# A nanobody against the putative mRNA interferase YoeB

How does a protein grip a surface where greasy and charged side chains lie side by side? This site on YoeB, a putative mRNA interferase from Bacteroidota, mixes isoleucines, leucines and aromatic rings with glutamines, a lysine and acidic groups. A binder has to cover the hydrocarbon while leaving the polar groups with partners or water. All structures and binding effects here are computed, and none is an experimental result.

Target sequence (possibly one domain of the protein): MDIIYYDEALADIEFWKKSGNKTIQKKIQQLIIAILKDPYEGIGKPEPLKHDLSSLWSRRINREHRIIYQILNDALHIHSLRGHYK

Starting nanobody: QVQLQESGGGLVQAGGSLKLSCTASGLMFFLNAMGWFRQIARKKREFVASIRAFSGKTNYLDSVKGRFIISRDDAKNTLYLQMNSLKPEDTAVYYCAAAYRHSPLLGEEEYDYWGQGTQVTVSS

Predicted starting complex, target first:
Amino acid sequence: MDIIYYDEALADIEFWKKSGNKTIQKKIQQLIIAILKDPYEGIGKPEPLKHDLSSLWSRRINREHRIIYQILNDALHIHSLRGHYK
Amino acid sequence: QVQLQESGGGLVQAGGSLKLSCTASGLMFFLNAMGWFRQIARKKREFVASIRAFSGKTNYLDSVKGRFIISRDDAKNTLYLQMNSLKPEDTAVYYCAAAYRHSPLLGEEEYDYWGQGTQVTVSS
Repeated sequence: MDIIYYDEALADIEFWKKSGNKTIQKKIQQLIIAILKDPYEGIGKPEPLKHDLSSLWSRRINREHRIIYQILNDALHIHSLRGHYK
Repeated sequence: QVQLQESGGGLVQAGGSLKLSCTASGLMFFLNAMGWFRQIARKKREFVASIRAFSGKTNYLDSVKGRFIISRDDAKNTLYLQMNSLKPEDTAVYYCAAAYRHSPLLGEEEYDYWGQGTQVTVSS
């Protein structure tokens, strides 16, 4: 399965790299591995986003941050890796 | 800033072996697809091998398949190229490259970061 990082996700990757936060970096790695095994079940409380018709999903990085993603055309699309909805 | 630093190049007789390394800093290495390219004098950079993040799926230039082995160690932020049964036509500057894309990464335009290269010279 191919992985596609959108521009927001690439900016978030730069942010986490510069932060030096190894705990969050390891969590992102674990979450991507889990998504690739099963996009809809596993760690991080996978939940569909109710406000979006495009079937976006969320998994928790921690209390403040989420990974937003979808499976589209047999590829993992990563929309963002930082922040909250509110 | 991202830095990719190649090492392990040198002079070797035909039939010999070399192992190239590429150490990455300034990026979350485990997210990147990685590749090796080579440049023979006066020619465009030529794709040699690639390895995807997570799956570890590899691709090889047909002429090196079975002789070269790409591998990665995400704990050490390091990419490798084991080069066996070397031929004079393998003489080139070898470049390490990193990409966020995971599509077949055969063209140099698909890669976001580049090392400075290491010379490999194979004599008869």

Numbering runs sequentially along each chain, without an antibody scheme. Substitutions are always in the nanobody, and each step is compared with the parent, the leading design at that point.

## CDR1 and the helical face

What happens with L27->K, M28->I and F30->S, all in CDR1? The variant scores far below the parent and cannot be placed reliably on the target. In the parent, L27 grazes target K17, M28 lies against target W16, K17 and Q25, and F30 rests on target Q29. Serine gives up a broad ring, isoleucine has less reach than methionine, and lysine brings positive charge near K17. Any of these could contribute.

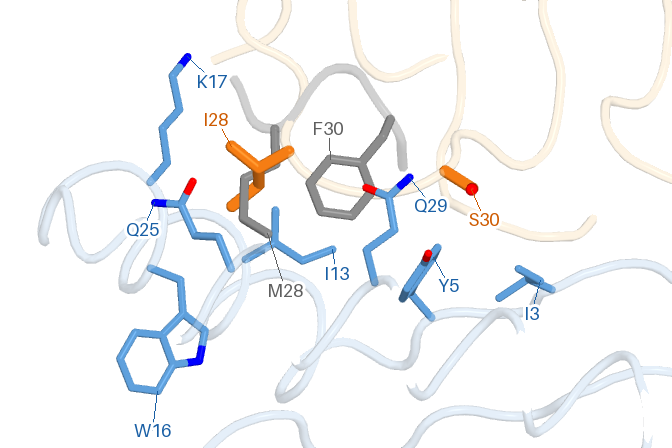
M28->I and F30->S near target I13, W16, K17, Q25 and Q29, with old side chains gray, new ones orange and target residues blue. Here and below, any dashes link polar atoms that lie close in one sampled model; the description keeps to bonds found in a majority of the models.

How do G26->S and F30->L in CDR1 fare alongside R52->N in CDR2? They are predicted to diminish binding, and the pose becomes uncertain. The backbone of G26 hydrogen-bonds to target K17, and serine may restrict its shape. Leucine offers target Q29 a smaller surface than F30 does, while neutral asparagine cannot reproduce the salt bridge from R52 to target D2.

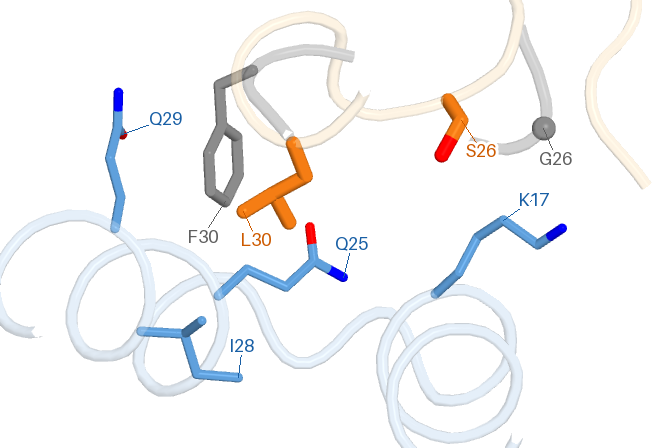
F30->L and G26->S, overlaid on the parent's pose, near target K17, Q25, I28 and Q29.

What follows when M28->I is paired with Y100->E in CDR3? The pair is predicted to be strongly deleterious, leaving no dependable pose. Y100 covers target Y5, L10 and I13, a largely nonpolar patch where a carboxylate would probably be costly to bury. Isoleucine may also fit poorly in methionine's place beside target W16, but the two effects cannot be separated.

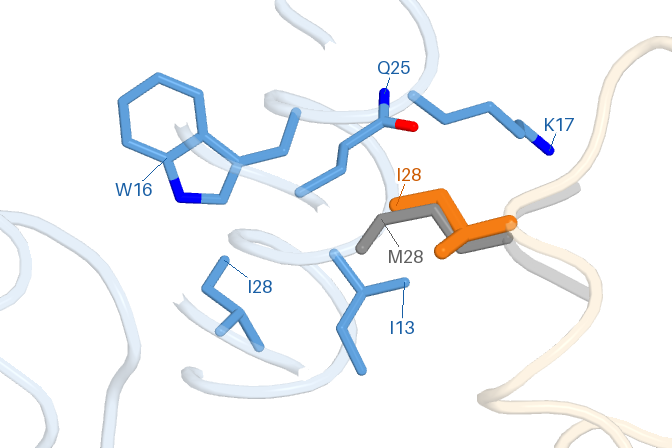
M28->I near target I13, W16, K17, Q25 and I28.

## Where the loops meet the target's strand and helices

What is the effect of G26->E, L27->Y and F54->K? The design scores well below the parent, with its placement unresolved. F54, in CDR2, sits against target I3 on a strand and I32, I33 and L36 on a helix. These hydrocarbon side chains offer nothing to compensate lysine's charge. The two bulkier CDR1 residues may also disturb the loop beside target K17.

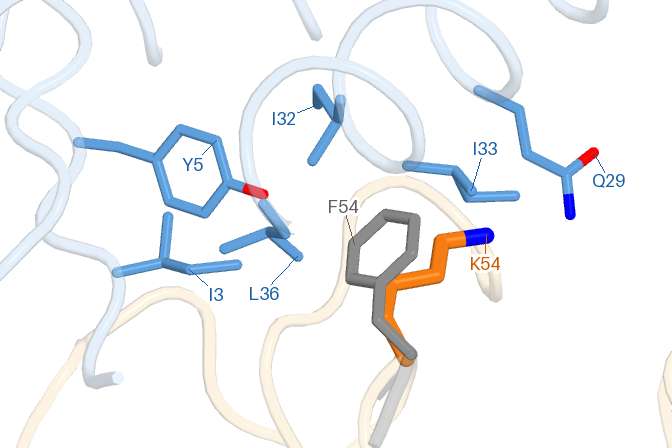
F54->K, superimposed on the parent's pose, with target I3, Y5, Q29, I32, I33 and L36.

And the chemically milder set L27->V, F30->Y and F54->L? It is predicted to diminish binding sharply, and no trustworthy complex emerges. Leucine keeps position 54 nonpolar but lacks the flat ring that spans target I3, I32, I33 and L36. Shape may therefore matter, although the added hydroxyl near target Q29 and the shorter residue near K17 are also suspects.

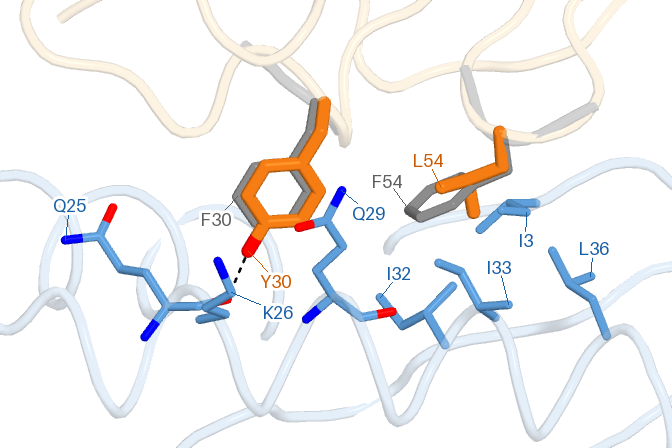
F54->L and F30->Y near target I3, Q25, Q29, I32, I33 and L36.

How does the nanobody respond to L27->Q with Y100->W and H102->P in CDR3? It scores far below the parent and has no well-defined pose. Tryptophan may be too large for the place Y100 occupies over target Y5, L10 and I13. Proline removes the ring that touches target I3 and constrains the backbone, while glutamine makes position 27 polar.

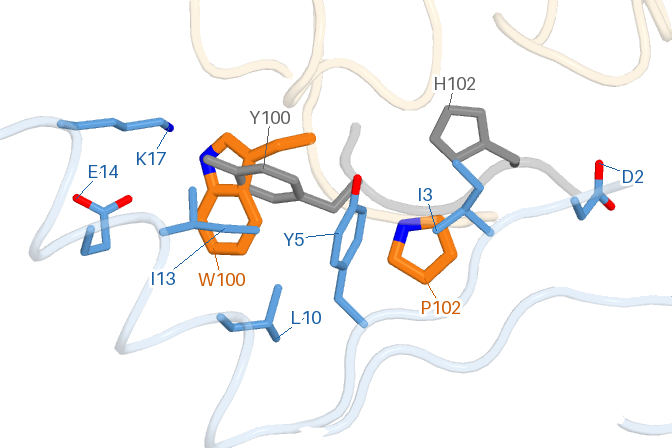
Y100->W and H102->P beside target D2, I3, Y5, L10, I13, E14 and K17.

## In and around the binding loops

What do N32->A in CDR1 and A53->S in CDR2 do? They are predicted to boost binding, and this variant becomes the parent. Neither position touches the target consistently, before or after. Elsewhere, the backbone of L27 gains a hydrogen bond to target K17. Since the substitutions neighbour L31 and F54, they may help position those loops, though that is only an inference.

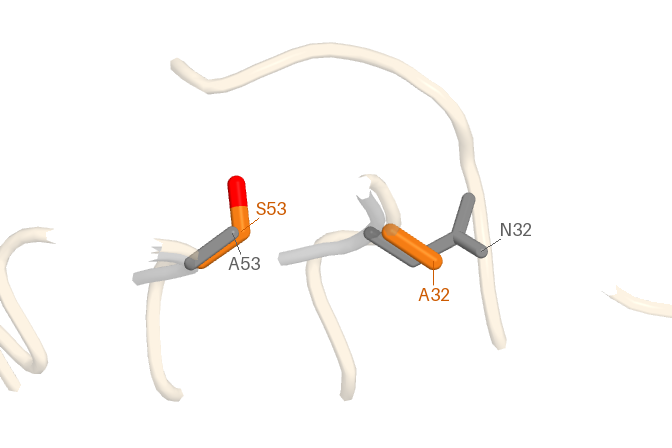
N32->A and A53->S, with no target residue close enough to be drawn.

What comes of moving a hydroxyl, through F54->Y in CDR2 and Y111->F in CDR3? The exchange is predicted to be highly deleterious, and the binding arrangement becomes uncertain. Y111 has no lasting target contact, so suspicion falls on position 54, where tyrosine would bring a polar group toward target I3, I32, I33 and L36. A structural role for Y111 remains possible.

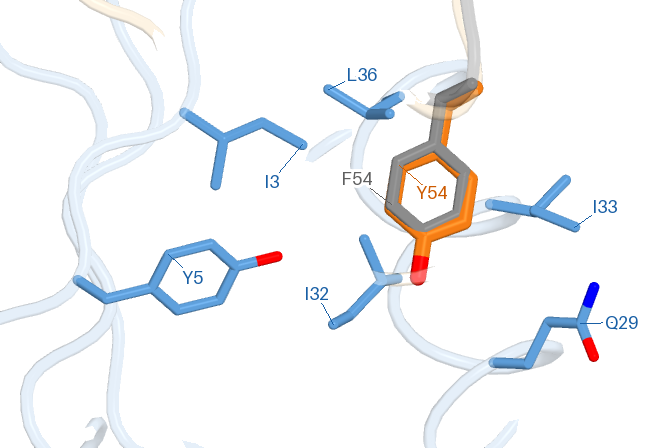
F54->Y with target I3, Y5, Q29, I32, I33 and L36.

Where does A33->N in CDR1, with S103->G and L106->T in CDR3, leave the design? It scores above the parent and takes its place. S103 only brushes target D2, and none of the new residues holds a persistent target contact. Nanobody H102 even loses its contact with target I3. The contacts do not explain the gain, which might come from altered loop conformation.

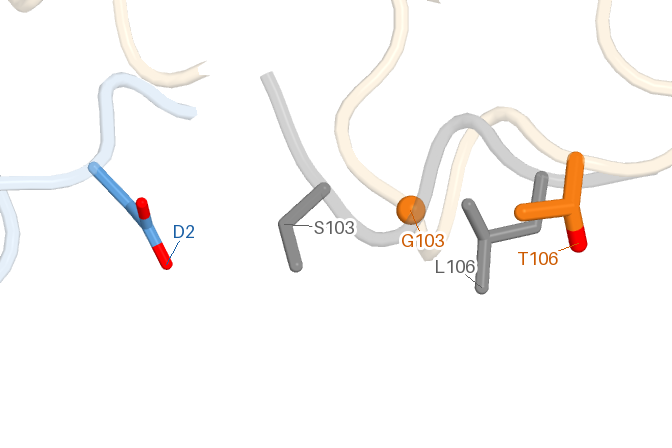
S103->G and L106->T near target D2.

## Position 27 and CDR3

What results from L27->Q together with Y100->F? The variant is predicted to diminish binding greatly. The backbone hydrogen bond from L27 to target K17 gives way to Q27 touching and hydrogen-bonding to target Q25. F100 keeps the parent's contacts with target L10 and I13 and adds Y5. Nanobody Q1 and L31 also gain backbone hydrogen bonds, to target E14 and Y5 respectively. Extra contacts need not mean a better design, and losing the K17 bond or the tyrosine hydroxyl may outweigh them.

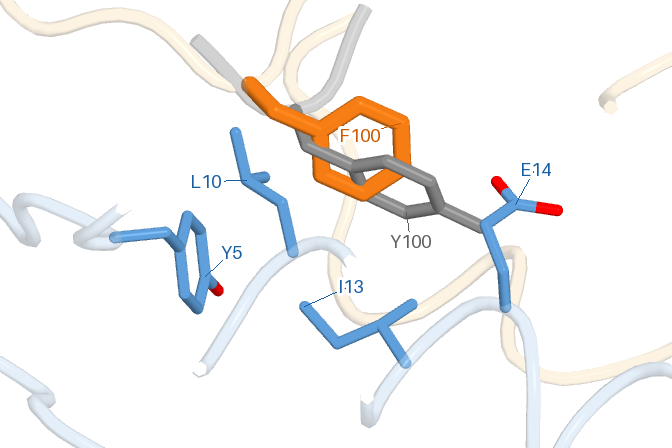
Y100->F beside target Y5, L10, I13 and E14.

How do L27->F, L31->R and H102->F compare with the parent? They score far below it, and the nanobody's position is left in doubt. Arginine puts a charge where L31 meets the nonpolar target I13. H102, which now lies against target D2 and I4, loses polar nitrogens that may suit an acidic neighbour. A ring at 27 could also shift the backbone that bonds to target K17.

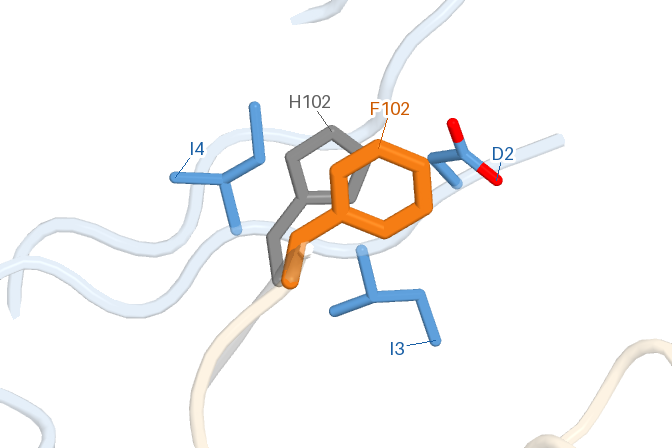
H102->F, laid onto the parent's pose, near target D2, I3 and I4.

What about L27->D with Y100->H? This pair is predicted to be severely deleterious. Like glutamine, D27 touches and hydrogen-bonds to target Q25 in place of the backbone bond to K17. The smaller, more polar H100 keeps target L10 but loses I13, and nanobody M28 loses its contact with I13 too. Poorer coverage of that isoleucine plausibly adds to the cost.

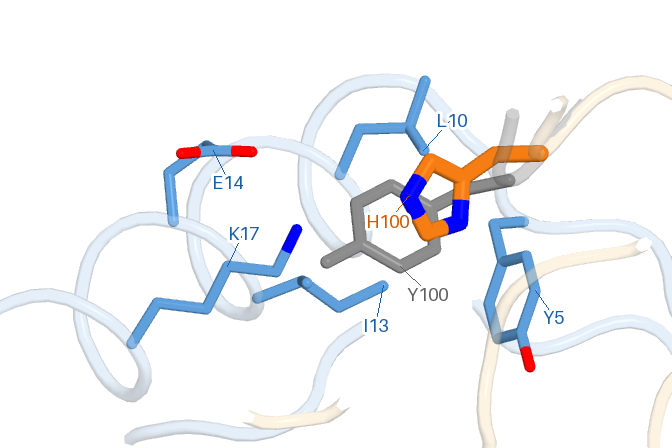
Y100->H near target Y5, L10, I13, E14 and K17.

What happens when CDR3 takes A99->T, E108->P and E110->D? The combination is predicted to be beneficial and is carried forward as the parent. None of these positions engages the target consistently in either design, so contacts give no explanation. Proline might stiffen the loop, and removing a negative charge might help near an acidic surface, but no substitution is tested alone.

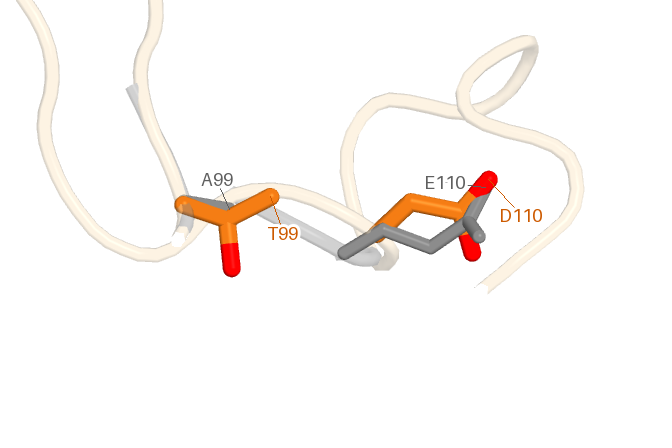
A99->T and E110->D, with no target residue near enough to appear.

## The aromatic residues and their neighbours

How does the new parent respond to F30->T and F54->D? The variant scores far below it, without a credible pose. F30 now lies across target Q25 and Q29, a span threonine is probably too small to cover. Aspartate replaces the ring against target I3, I32, I33 and L36 with a short, charged group that prefers water.

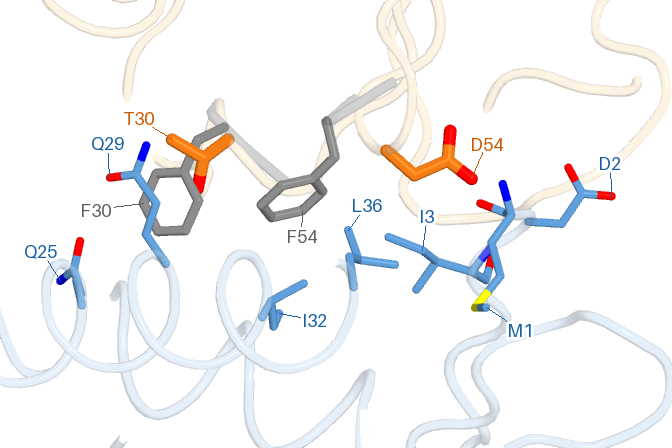
F54->D and F30->T, overlaid on the parent's pose, near target D2, I3, Q25, Q29, I32 and L36.

What if Y100->H is combined with L27->I? The pair is predicted to diminish binding. I27 only skims target K17, without the backbone hydrogen bond, and H100 retains target I13 but loses L10. In both histidine variants, then, the ring reaches only part of the patch that tyrosine covers. The penalty is milder than with L27->D, perhaps because position 27 stays nonpolar, but the parents also differ.

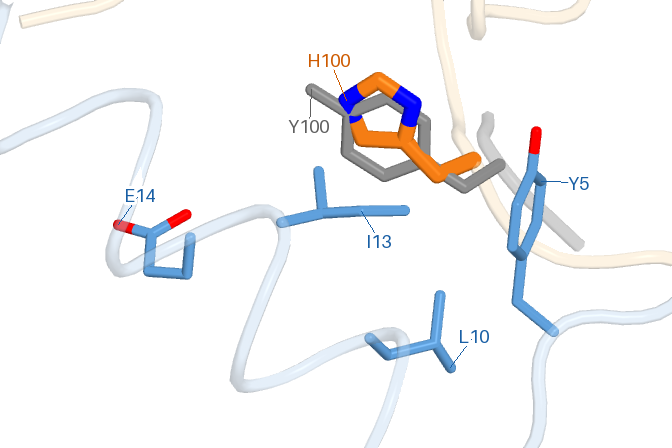
Y100->H beside target Y5, L10, I13 and E14.

What do L31->I and F54->Q bring? They are predicted to be markedly deleterious. I31 keeps target I13 and adds Y5, while Q54 holds target I3 and L36 but loses I32 and I33. Nanobody M28 trades target I13 for I28, and F30 trades target Q25 for I32. CDR1 thus seems to shift, while a polar amide probably covers the hydrophobic cluster less well than a ring.

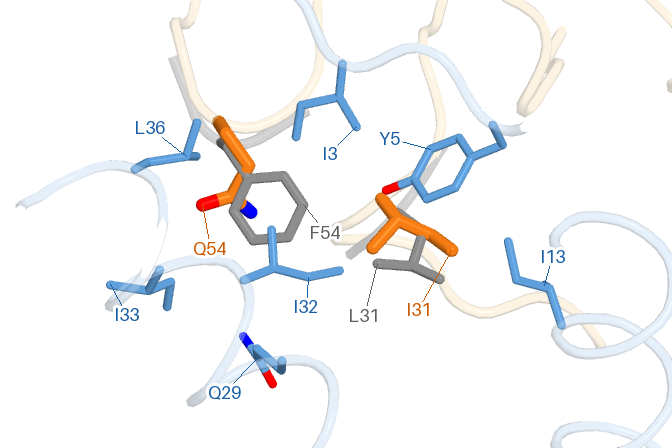
F54->Q and L31->I near target I3, Y5, I13, Q29, I32, I33 and L36.

## The whole interface

The best design carries N32->A, A33->N, A53->S, A99->T, S103->G, L106->T, E108->P and E110->D. It scores far above the starting nanobody, and its interface is predicted with confidence.

Final nanobody: QVQLQESGGGLVQAGGSLKLSCTASGLMFFLANMGWFRQIARKKREFVASIRSFSGKTNYLDSVKGRFIISRDDAKNTLYLQMNSLKPEDTAVYYCAATYRHGPLTGPEDYDYWGQGTQVTVSS

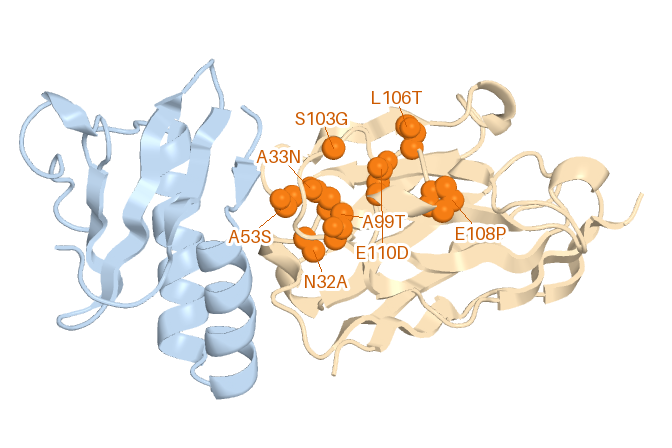
The final complex, with the target pale blue, the nanobody pale orange and side chains that differ from the start shown as orange spheres.

The predictions favor phenylalanine at nanobody position 54, against target I3, I32, I33 and L36, and tyrosine at 100, over target L10 and I13. In CDR1 they favor flexible, nonpolar M28 against target I13 and Q25, the F30 ring across Q25 and Q29, and nonpolar L31 on I13. Polar contacts complete the site: the L27 backbone bonds to target K17, Y113 bonds to target E14, and H102 lies against target D2 and I4.

The predictions disfavor charged or polar replacements at 54, smaller side chains at 30 or 100, and changes at 27 that give up the K17 bond. Even conservative swaps at the main contacts appear only in lower-scoring designs, although substitutions always come in groups, so individual blame is uncertain. The modelled gains come from keeping the contact residues and adjusting the loop positions around them.